Interviewer: Which surface of the target, an HTH merR-type domain-containing protein, does this nanobody cover?

Designer: A largely hydrophobic, mostly helical patch with charged residues around it. All the structures and binding effects we discuss are computed, not measured.

Interviewer: The target sequence is: MELLALVANFLKSYEKPTPKFLGLMTQKQVLEELGVSYLTLQRWENLGLKRYTPPVEDTRTVFYKVDDILVFLGVR

The starting nanobody, numbered sequentially along its chain, is: QVQLQESGGGLVQAGGSLRLSCAVSGSISSVQIFDWYRQAPGKQRELVASLLGARITDYADSVKGRFTITRDNAKNTVYLQMNSLKPEDTAVYYCHALTFTRGKPLRGSHYWGQGTQVTVSS

This is the structural model for those sequences.
């Protein structure tokens, strides 16, 4: 319930620092903050980067855990 | 801060080989992704090879089996070994680095070299 509420609040308020508290980034945030193309992110997924699937109904927003990105790139 | 300088370009006959070098000033260990891009006249810059972290390599279909990206941390250098070169490989080749700032959001910083010309004659 709390995670669902946190994800819902995150979806409503994209603009500002909330994603940090969840350890999540949307696909749009990954593209913007890391400065990579959608094609690059697709290649990372094909090479093993996993999406995070939130337990919320009817969301089409793609998420990633920051920790999963860091592990994938060998930073953690 | 990271600075990148390419070298090793030049004129080569089709079927020949070249090795490009990208000297990294600053800490090479702080760089999460190294890429080689190329841009031919009148075309968009395209990704050629990528080294993600320490182990994962990825290549454009047009260069698979012919090109190899490697890094040498002791020499602070990234290489692109180019074999079986074709006239279609003629381009300016750019070294690119992506670093991350942790914990804040996760942010990327991009660094580019000046480019080195590779010309493959038939």
């Amino acid at each position: 319930m709390e995670l669902l509420a946190l994800v819902a609040n995150f979806l409503k308020s994209y603009e500002k620092p909330t994603p940090k508290f969840l350890g999540l980034m949307t696909q749009k945030q990954v593209l913007e903050e890391l400065g990579v193309s959608y094609l690059t992110l697709q290649r990372w997924e094909n090479l093993g980067l996993k999406r995070y699937t939130p337990p919320v109904e009817d969301t089409r927003t793609v998420f990633y855990k920051v920790d999963d990105i860091l592990v994938f790139l060998g930073v953690r | 801060q990271v600075q990148l300088q390419e070298s090793g370009g030049g004129l080569v006959q089709a079927g020949g080989s070249l090795r490009l070098s990208c000297a990294v000033s600053g800490s090479i260990s702080s760089v999460q992704i190294f890429d080689w891009y190329r841009q031919a006249p009148g075309k968009q810059r395209e990704l050629v090879a990528s080294l993600l972290g320490a182990r994962i390599t990825d290549y454009a279909d047009s260069v698979k089996g012919r090109f190899t990206i490697t890094r040498d941390n002791a020499k602070n250098t990234v290489y692109l070994q180019m074999n079986s070169l074709k006239p279609e490989d003629t381009a300016v080749y750019y070294c690119h680095a992506l670093t991350f700032t942790r914990g804040k959001p996760l942010r990327g910083s991009h660094y580019w070299g000046q480019g080195t010309q590779v010309t493959v004659s038939s």

Where do its loops sit?

Designer: CDR1 meets the target's W44, L73 and V75. CDR2 covers target W44, L47, F72 and L73 and forms a salt bridge with R43. CDR3 lies across target M25, L34, I69 and L70, and hydrogen-bonds to the backbone from E33 to G35.

Interviewer: Every replacement is in the binder, and each round builds on the running best. What affinity change is expected for F100L, in CDR3?

Designer: A predicted increase, so it becomes the running best. Leucine keeps phenylalanine's contacts with target L34 and L73. Elsewhere, binder L47 gains contact with target R43, L98 with target W44, and P105 with target M25. The smaller side chain may let the binder settle closer.

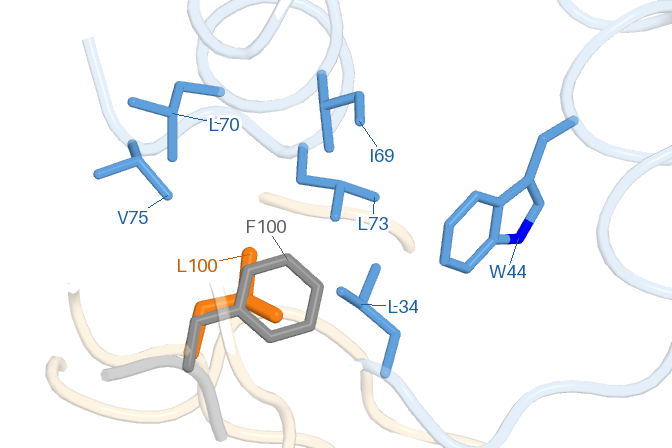
F100L near target L34 and L73, with the old side chain gray, the new one orange and target residues blue. Here and below, any dashes link polar atoms that lie close in one sampled model; the text goes by what most predictions agree on, which may be fewer bonds.

Interviewer: Is L106M, also in CDR3, likely to hurt the interaction?

Designer: Yes, it likely does, so leucine stays. Methionine retains target M25, L34, I69 and L70 and adds V66, but binder L52, L100 and P105 each lose a contact. The longer, more flexible chain may unsettle the surrounding fit.

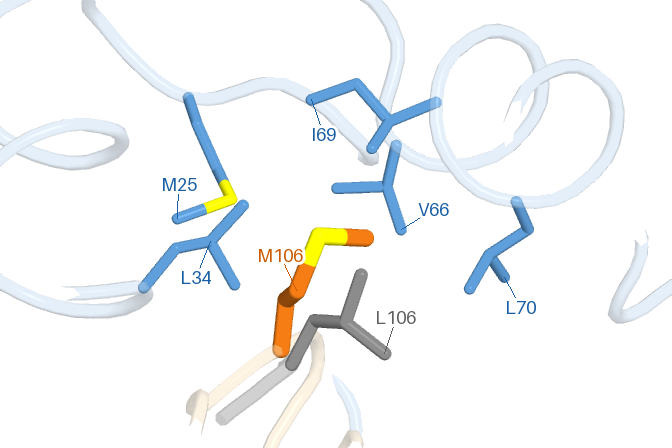
L106M among target M25, L34, V66, I69 and L70.

Interviewer: Suppose I'm ordering I33H in CDR1, S50T in CDR2 and G108M in CDR3 together. Should that bind better or worse than the running best?

Designer: Worse, by prediction, and it is set aside. H33 hydrogen-bonds to target W44 but gives up isoleucine's contact with L73. T50 hydrogen-bonds to target R43, whose salt bridge shifts from binder D58 to D35. M108 reaches into the hydrophobic patch, and its backbone bond moves from target E33 to L34. The rearrangement apparently costs more than it gains, though no single replacement can be blamed.

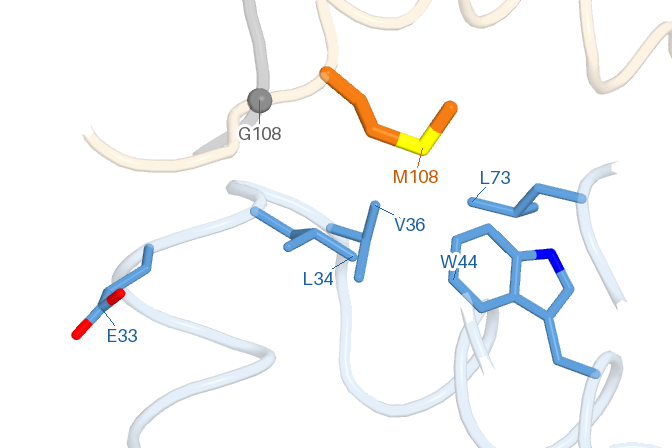
G108M with target E33, L34, V36, W44 and L73.

Interviewer: How would you characterise the impact of L52F and I56P in CDR2, plus L106Y, on the bound state?

Designer: The modelled complex is greatly destabilised, so none is kept. F52 trades target L73 for L47, while P56 loses isoleucine's hold on target L47 and F72. Y106 keeps only target L70, perhaps because its ring is too bulky for leucine's place. Both loops lose hydrophobic contact.

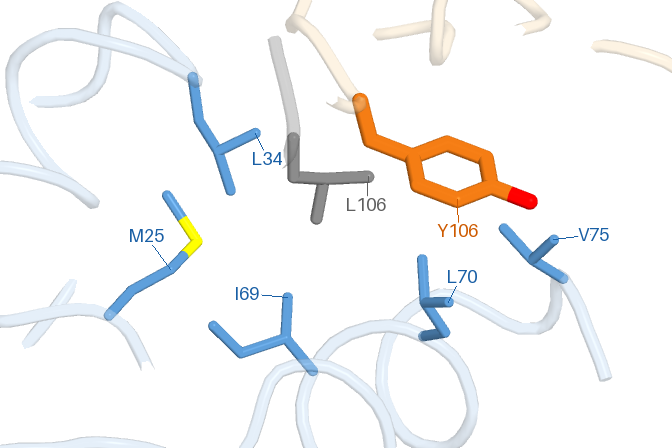
L106Y near target M25, L34, I69 and L70.

Interviewer: Assume G53N in CDR2, K104S in CDR3 and L106I are introduced. Is binding predicted to drop?

Designer: No, it's predicted to rise, and all three join the running best. N53 rests against target L73 and G74, which glycine only grazed. Position 104 switches from target E33 to K20, and I106 preserves leucine's contacts. Binder L52, I56 and L100 each lose a contact, though. The added surface at 53 may help, but the credit belongs to the set.

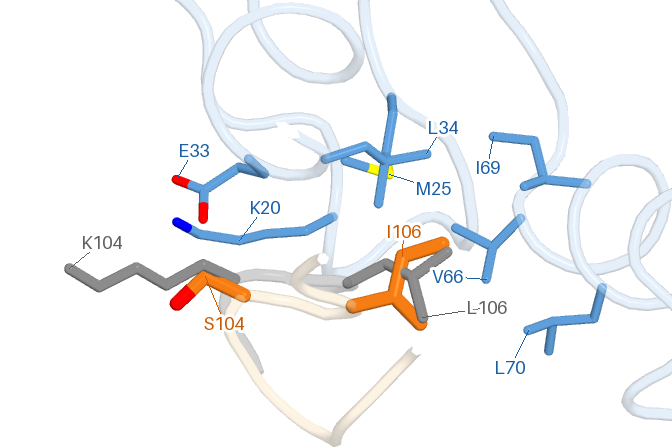
L106I and K104S with target K20, M25, E33, L34, I69 and L70.

Interviewer: What affinity change is expected for P105Q, in CDR3?

Designer: None to speak of in the prediction, so proline stays. Glutamine exchanges proline's contacts with target K20, M25 and V66 for a hydrogen bond to the backbone of target L24. Binder R107 also loses its salt bridge to target E33. Gains and losses may roughly cancel.

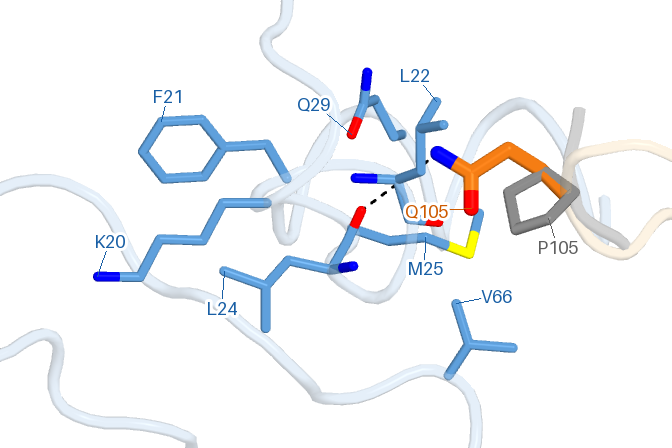
P105Q near target K20, L24, M25 and V66.

Interviewer: Are D58N in CDR2, S104N and I106T together likely to hurt?

Designer: Yes, the prediction is far worse, and they are dropped. No reliable bound arrangement emerges, so the new contacts are unknown. N58 lacks the charge that paired with target R43, and T106 is smaller and more polar than the isoleucine that lay among hydrophobic residues. Either could matter, and S104N can't be excluded.

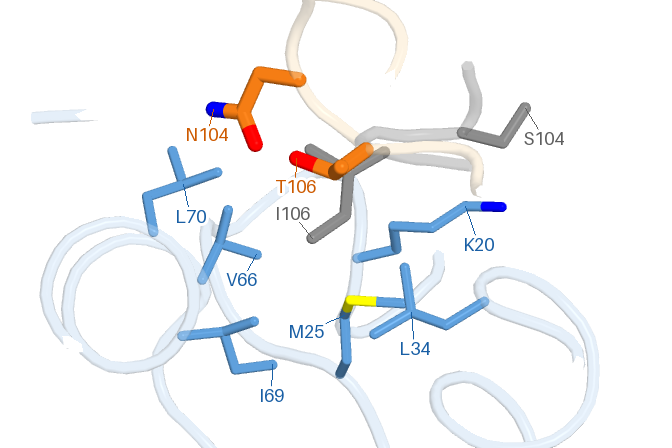
I106T and S104N with target K20, M25, L34, I69 and L70.

Interviewer: Would a variant with S50R, S104V and G108Y bind better or worse than the running best?

Designer: Far worse, as computed, so it isn't kept. Again the binder can't be placed with confidence. Arginine would bring positive charge near target R43, and tyrosine would add bulk where glycine bonds to the backbone of target E33. Those are only suspicions, and the effect of V104, where serine met target K20, is unknown.

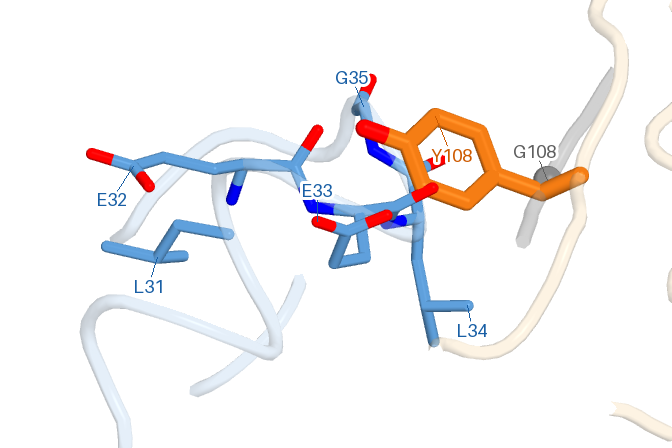
G108Y laid onto the earlier design's pose, beside target E33, L34 and G35.

Interviewer: What does S50P alone do to the bound state?

Designer: It is predicted to destabilise it, so serine stays. Both residues only brush target R43, and binder N53 even gains a hydrogen bond to the backbone of target F72. The contacts don't explain the loss; proline may strain the binder's own backbone.

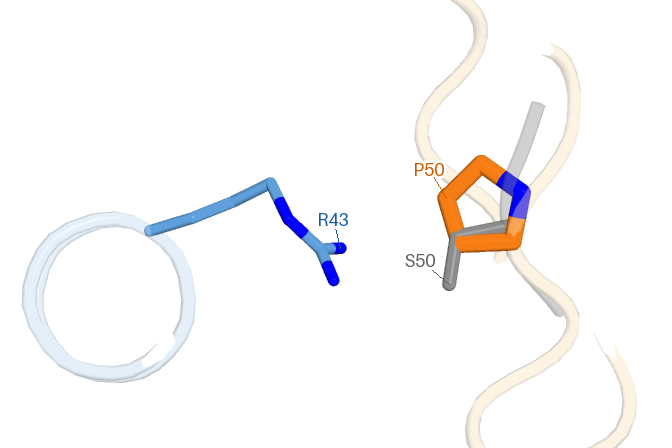
S50P beside target R43.

Interviewer: Assume I56P comes with L98Y and L100N in CDR3. Is binding predicted to drop?

Designer: Yes, predicted to drop steeply, with no trustworthy pose, and the running best stands. The original residues touch target L47, W44 and L73 respectively. Swapping these aliphatic chains for a proline, a bulky ring and a polar amide plausibly spoils the hydrophobic fit, in shares we can't separate.

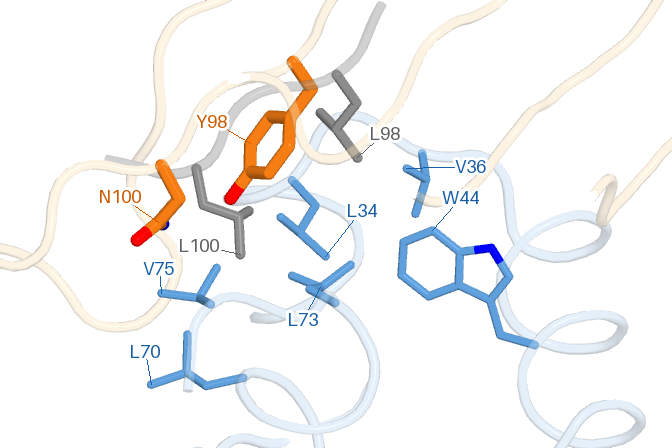
L100N and L98Y near target L34, W44 and L73.

Interviewer: What affinity change is expected for S104T, G108K and H110G, all in CDR3?

Designer: A large predicted decrease, so they are discarded. T104 hardly reaches target K20. K108 touches target L34 but loses the backbone bond to E33, and G110 loses histidine's hydrogen bonds to the backbone of target L34 and G35. Gains elsewhere, including a salt bridge from binder R102 to target D67, don't compensate. I infer that those backbone bonds help secure the loop.

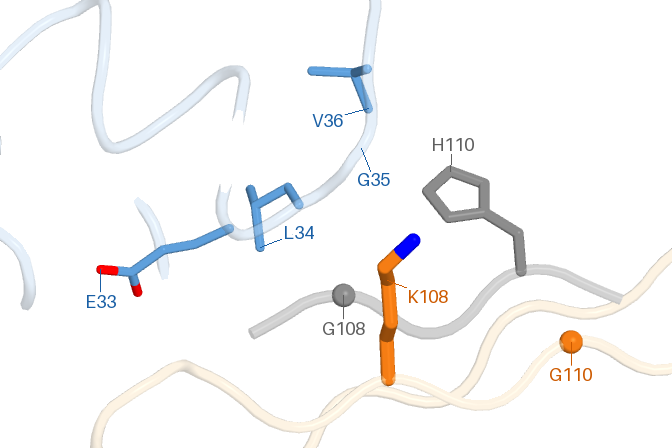
G108K and H110G beside target E33, L34 and G35.

Interviewer: Is D58R likely to hurt the interaction?

Designer: Yes, it likely hurts badly, so aspartate stays. The salt bridge to target R43 gives way to two positive charges close together, and position 58 loses target L47. Binder L47 and L52 also lose their contacts with target R43 and W44 respectively. Repulsion is the natural inference.

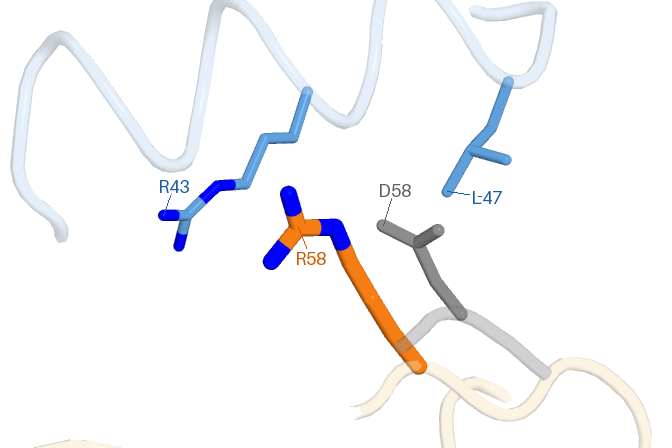
D58R with target R43 and L47.

Interviewer: If I ordered S50K, should I expect better or worse binding?

Designer: Worse, according to the prediction, and it isn't carried forward. Serine skims target R43, whereas lysine skims T40 and W44. Binder L100 and I106 each gain a contact, so lost packing is no clear explanation. A long, positive chain near target R43 may be unwelcome.

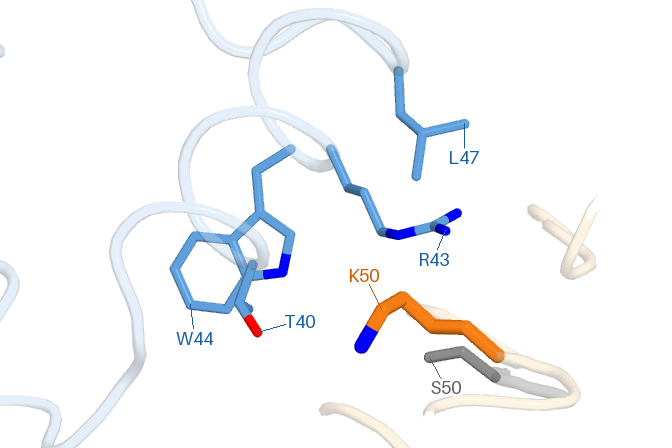
S50K near target T40, R43 and W44.

Interviewer: How would you characterise the impact of I33V, D58E and L98M on the bound state?

Designer: It is essentially unaltered in the model, and so is the running best. The shorter V33 has only faint contact with target W44 and L73. E58 preserves the salt bridge to target R43, and M98 still meets target W44. Each replacement conserves its chemistry, which probably explains the tolerance.

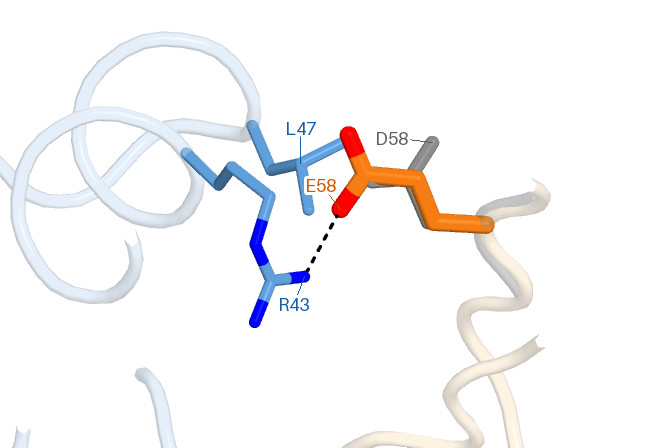
D58E with target R43 and L47.

Interviewer: Assume L52I, D58Y and, in CDR3, R102V are introduced. Is binding predicted to drop?

Designer: No, it's predicted to rise, making this the running best. I52 keeps target F72 but lets go of W44. Y58 gives up the salt bridge and target L47, yet still lies against R43, as aromatic rings often do with arginine. V102 meets target L70, where arginine had no lasting contact. Binder I56 regains target F72, and P105 moves from target M25 and V66 to E33. No replacement is isolated, but in this combination the salt bridge is dispensable.

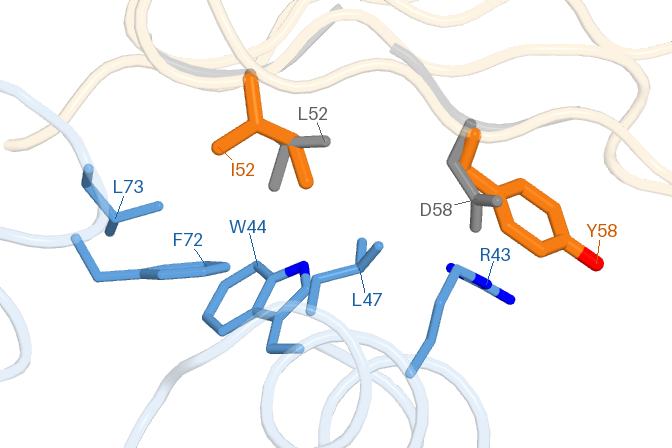
L52I and D58Y with target R43, W44, L47 and F72.

Interviewer: What affinity change is expected for S29L, in CDR1?

Designer: No appreciable change is predicted, so serine stays. Neither residue holds a contact with the target, so the added hydrophobic surface has no partner. Binder V102 loses target L70, at no evident cost.

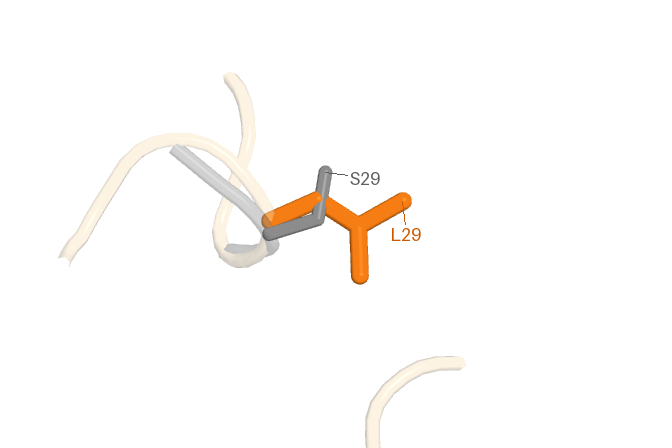
S29L, with no target residue close enough to be drawn.

Interviewer: Is I33V by itself likely to hurt?

Designer: No, the predicted interaction stays about the same, and isoleucine is retained. Valine, shorter by a carbon, again makes lighter contact with target W44 and L73. That extra reach seems to contribute little.

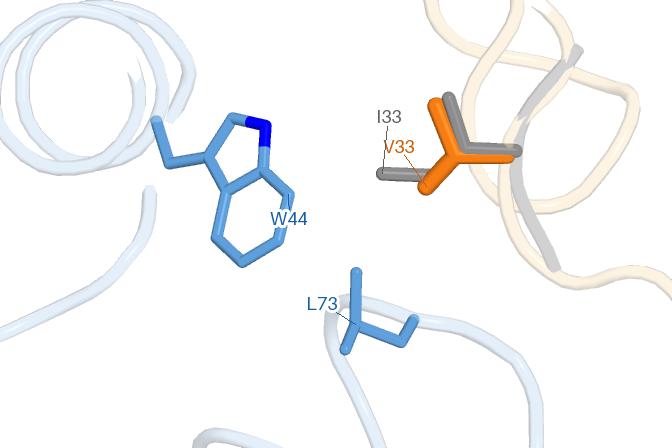
I33V beside target W44 and L73.

Interviewer: Would A54E, in CDR2, bind better or worse than the running best?

Designer: Neither; it's predicted to be about the same, so alanine stays. Neither side chain engages the target steadily, and the new charge finds no partner there.

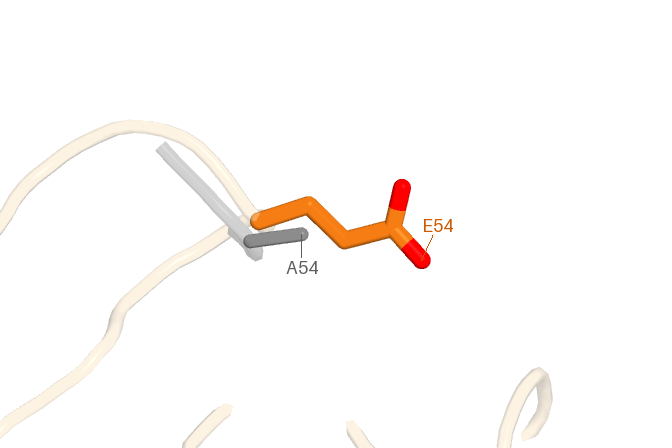
A54E, with no target residue near enough to be shown.

Interviewer: Which design comes out best overall?

Designer: The one carrying L52I, G53N, D58Y, F100L, R102V, K104S and L106I. It is predicted to bind far better than the start, with a confidently modelled interface. Its sequence is: QVQLQESGGGLVQAGGSLRLSCAVSGSISSVQIFDWYRQAPGKQRELVASLINARITYYADSVKGRFTITRDNAKNTVYLQMNSLKPEDTAVYYCHALTLTVGSPIRGSHYWGQGTQVTVSS

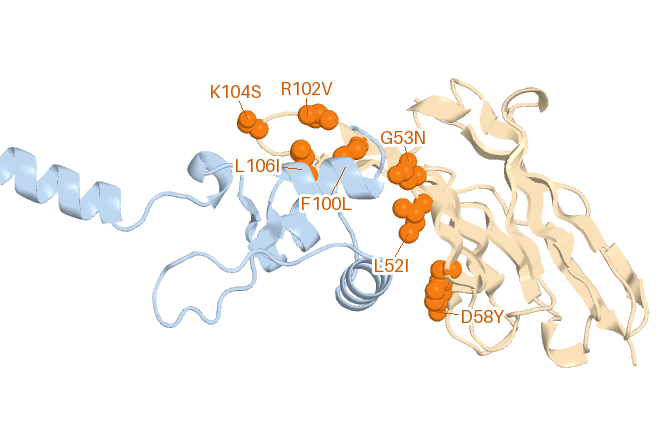
The whole final complex, with the target pale blue, the binder pale orange and side chains that differ from the start as orange spheres.

Interviewer: So what does this target want from a binder?

Designer: The predictions favor moderately sized aliphatic side chains over its hydrophobic patch. Leucine at binder 100 meets target L34, L73 and V75, and beats phenylalanine. Isoleucine or leucine at 106 meets target M25, L34 and I69, where methionine does worse. Binder 33 and 98 cover target W44 and tolerate conservative swaps, while I52 and I56 cover target F72. N53 and V102 add contacts, though each succeeds only as part of a set.

At the rim, they favor keeping G108 and H110, which bond to the target backbone from E33 to G35. Facing target R43, they favor serine at binder 50 and an acidic residue at 58, or tyrosine alongside I52 and V102. Avoid positive charge at either position and proline at 50. Proline at 56, polar residues at 100 or 106, and large ones at 108 appear only in losing combinations, so they warrant caution. The replacements at 29 and 54, which don't engage the target, bring no predicted gain.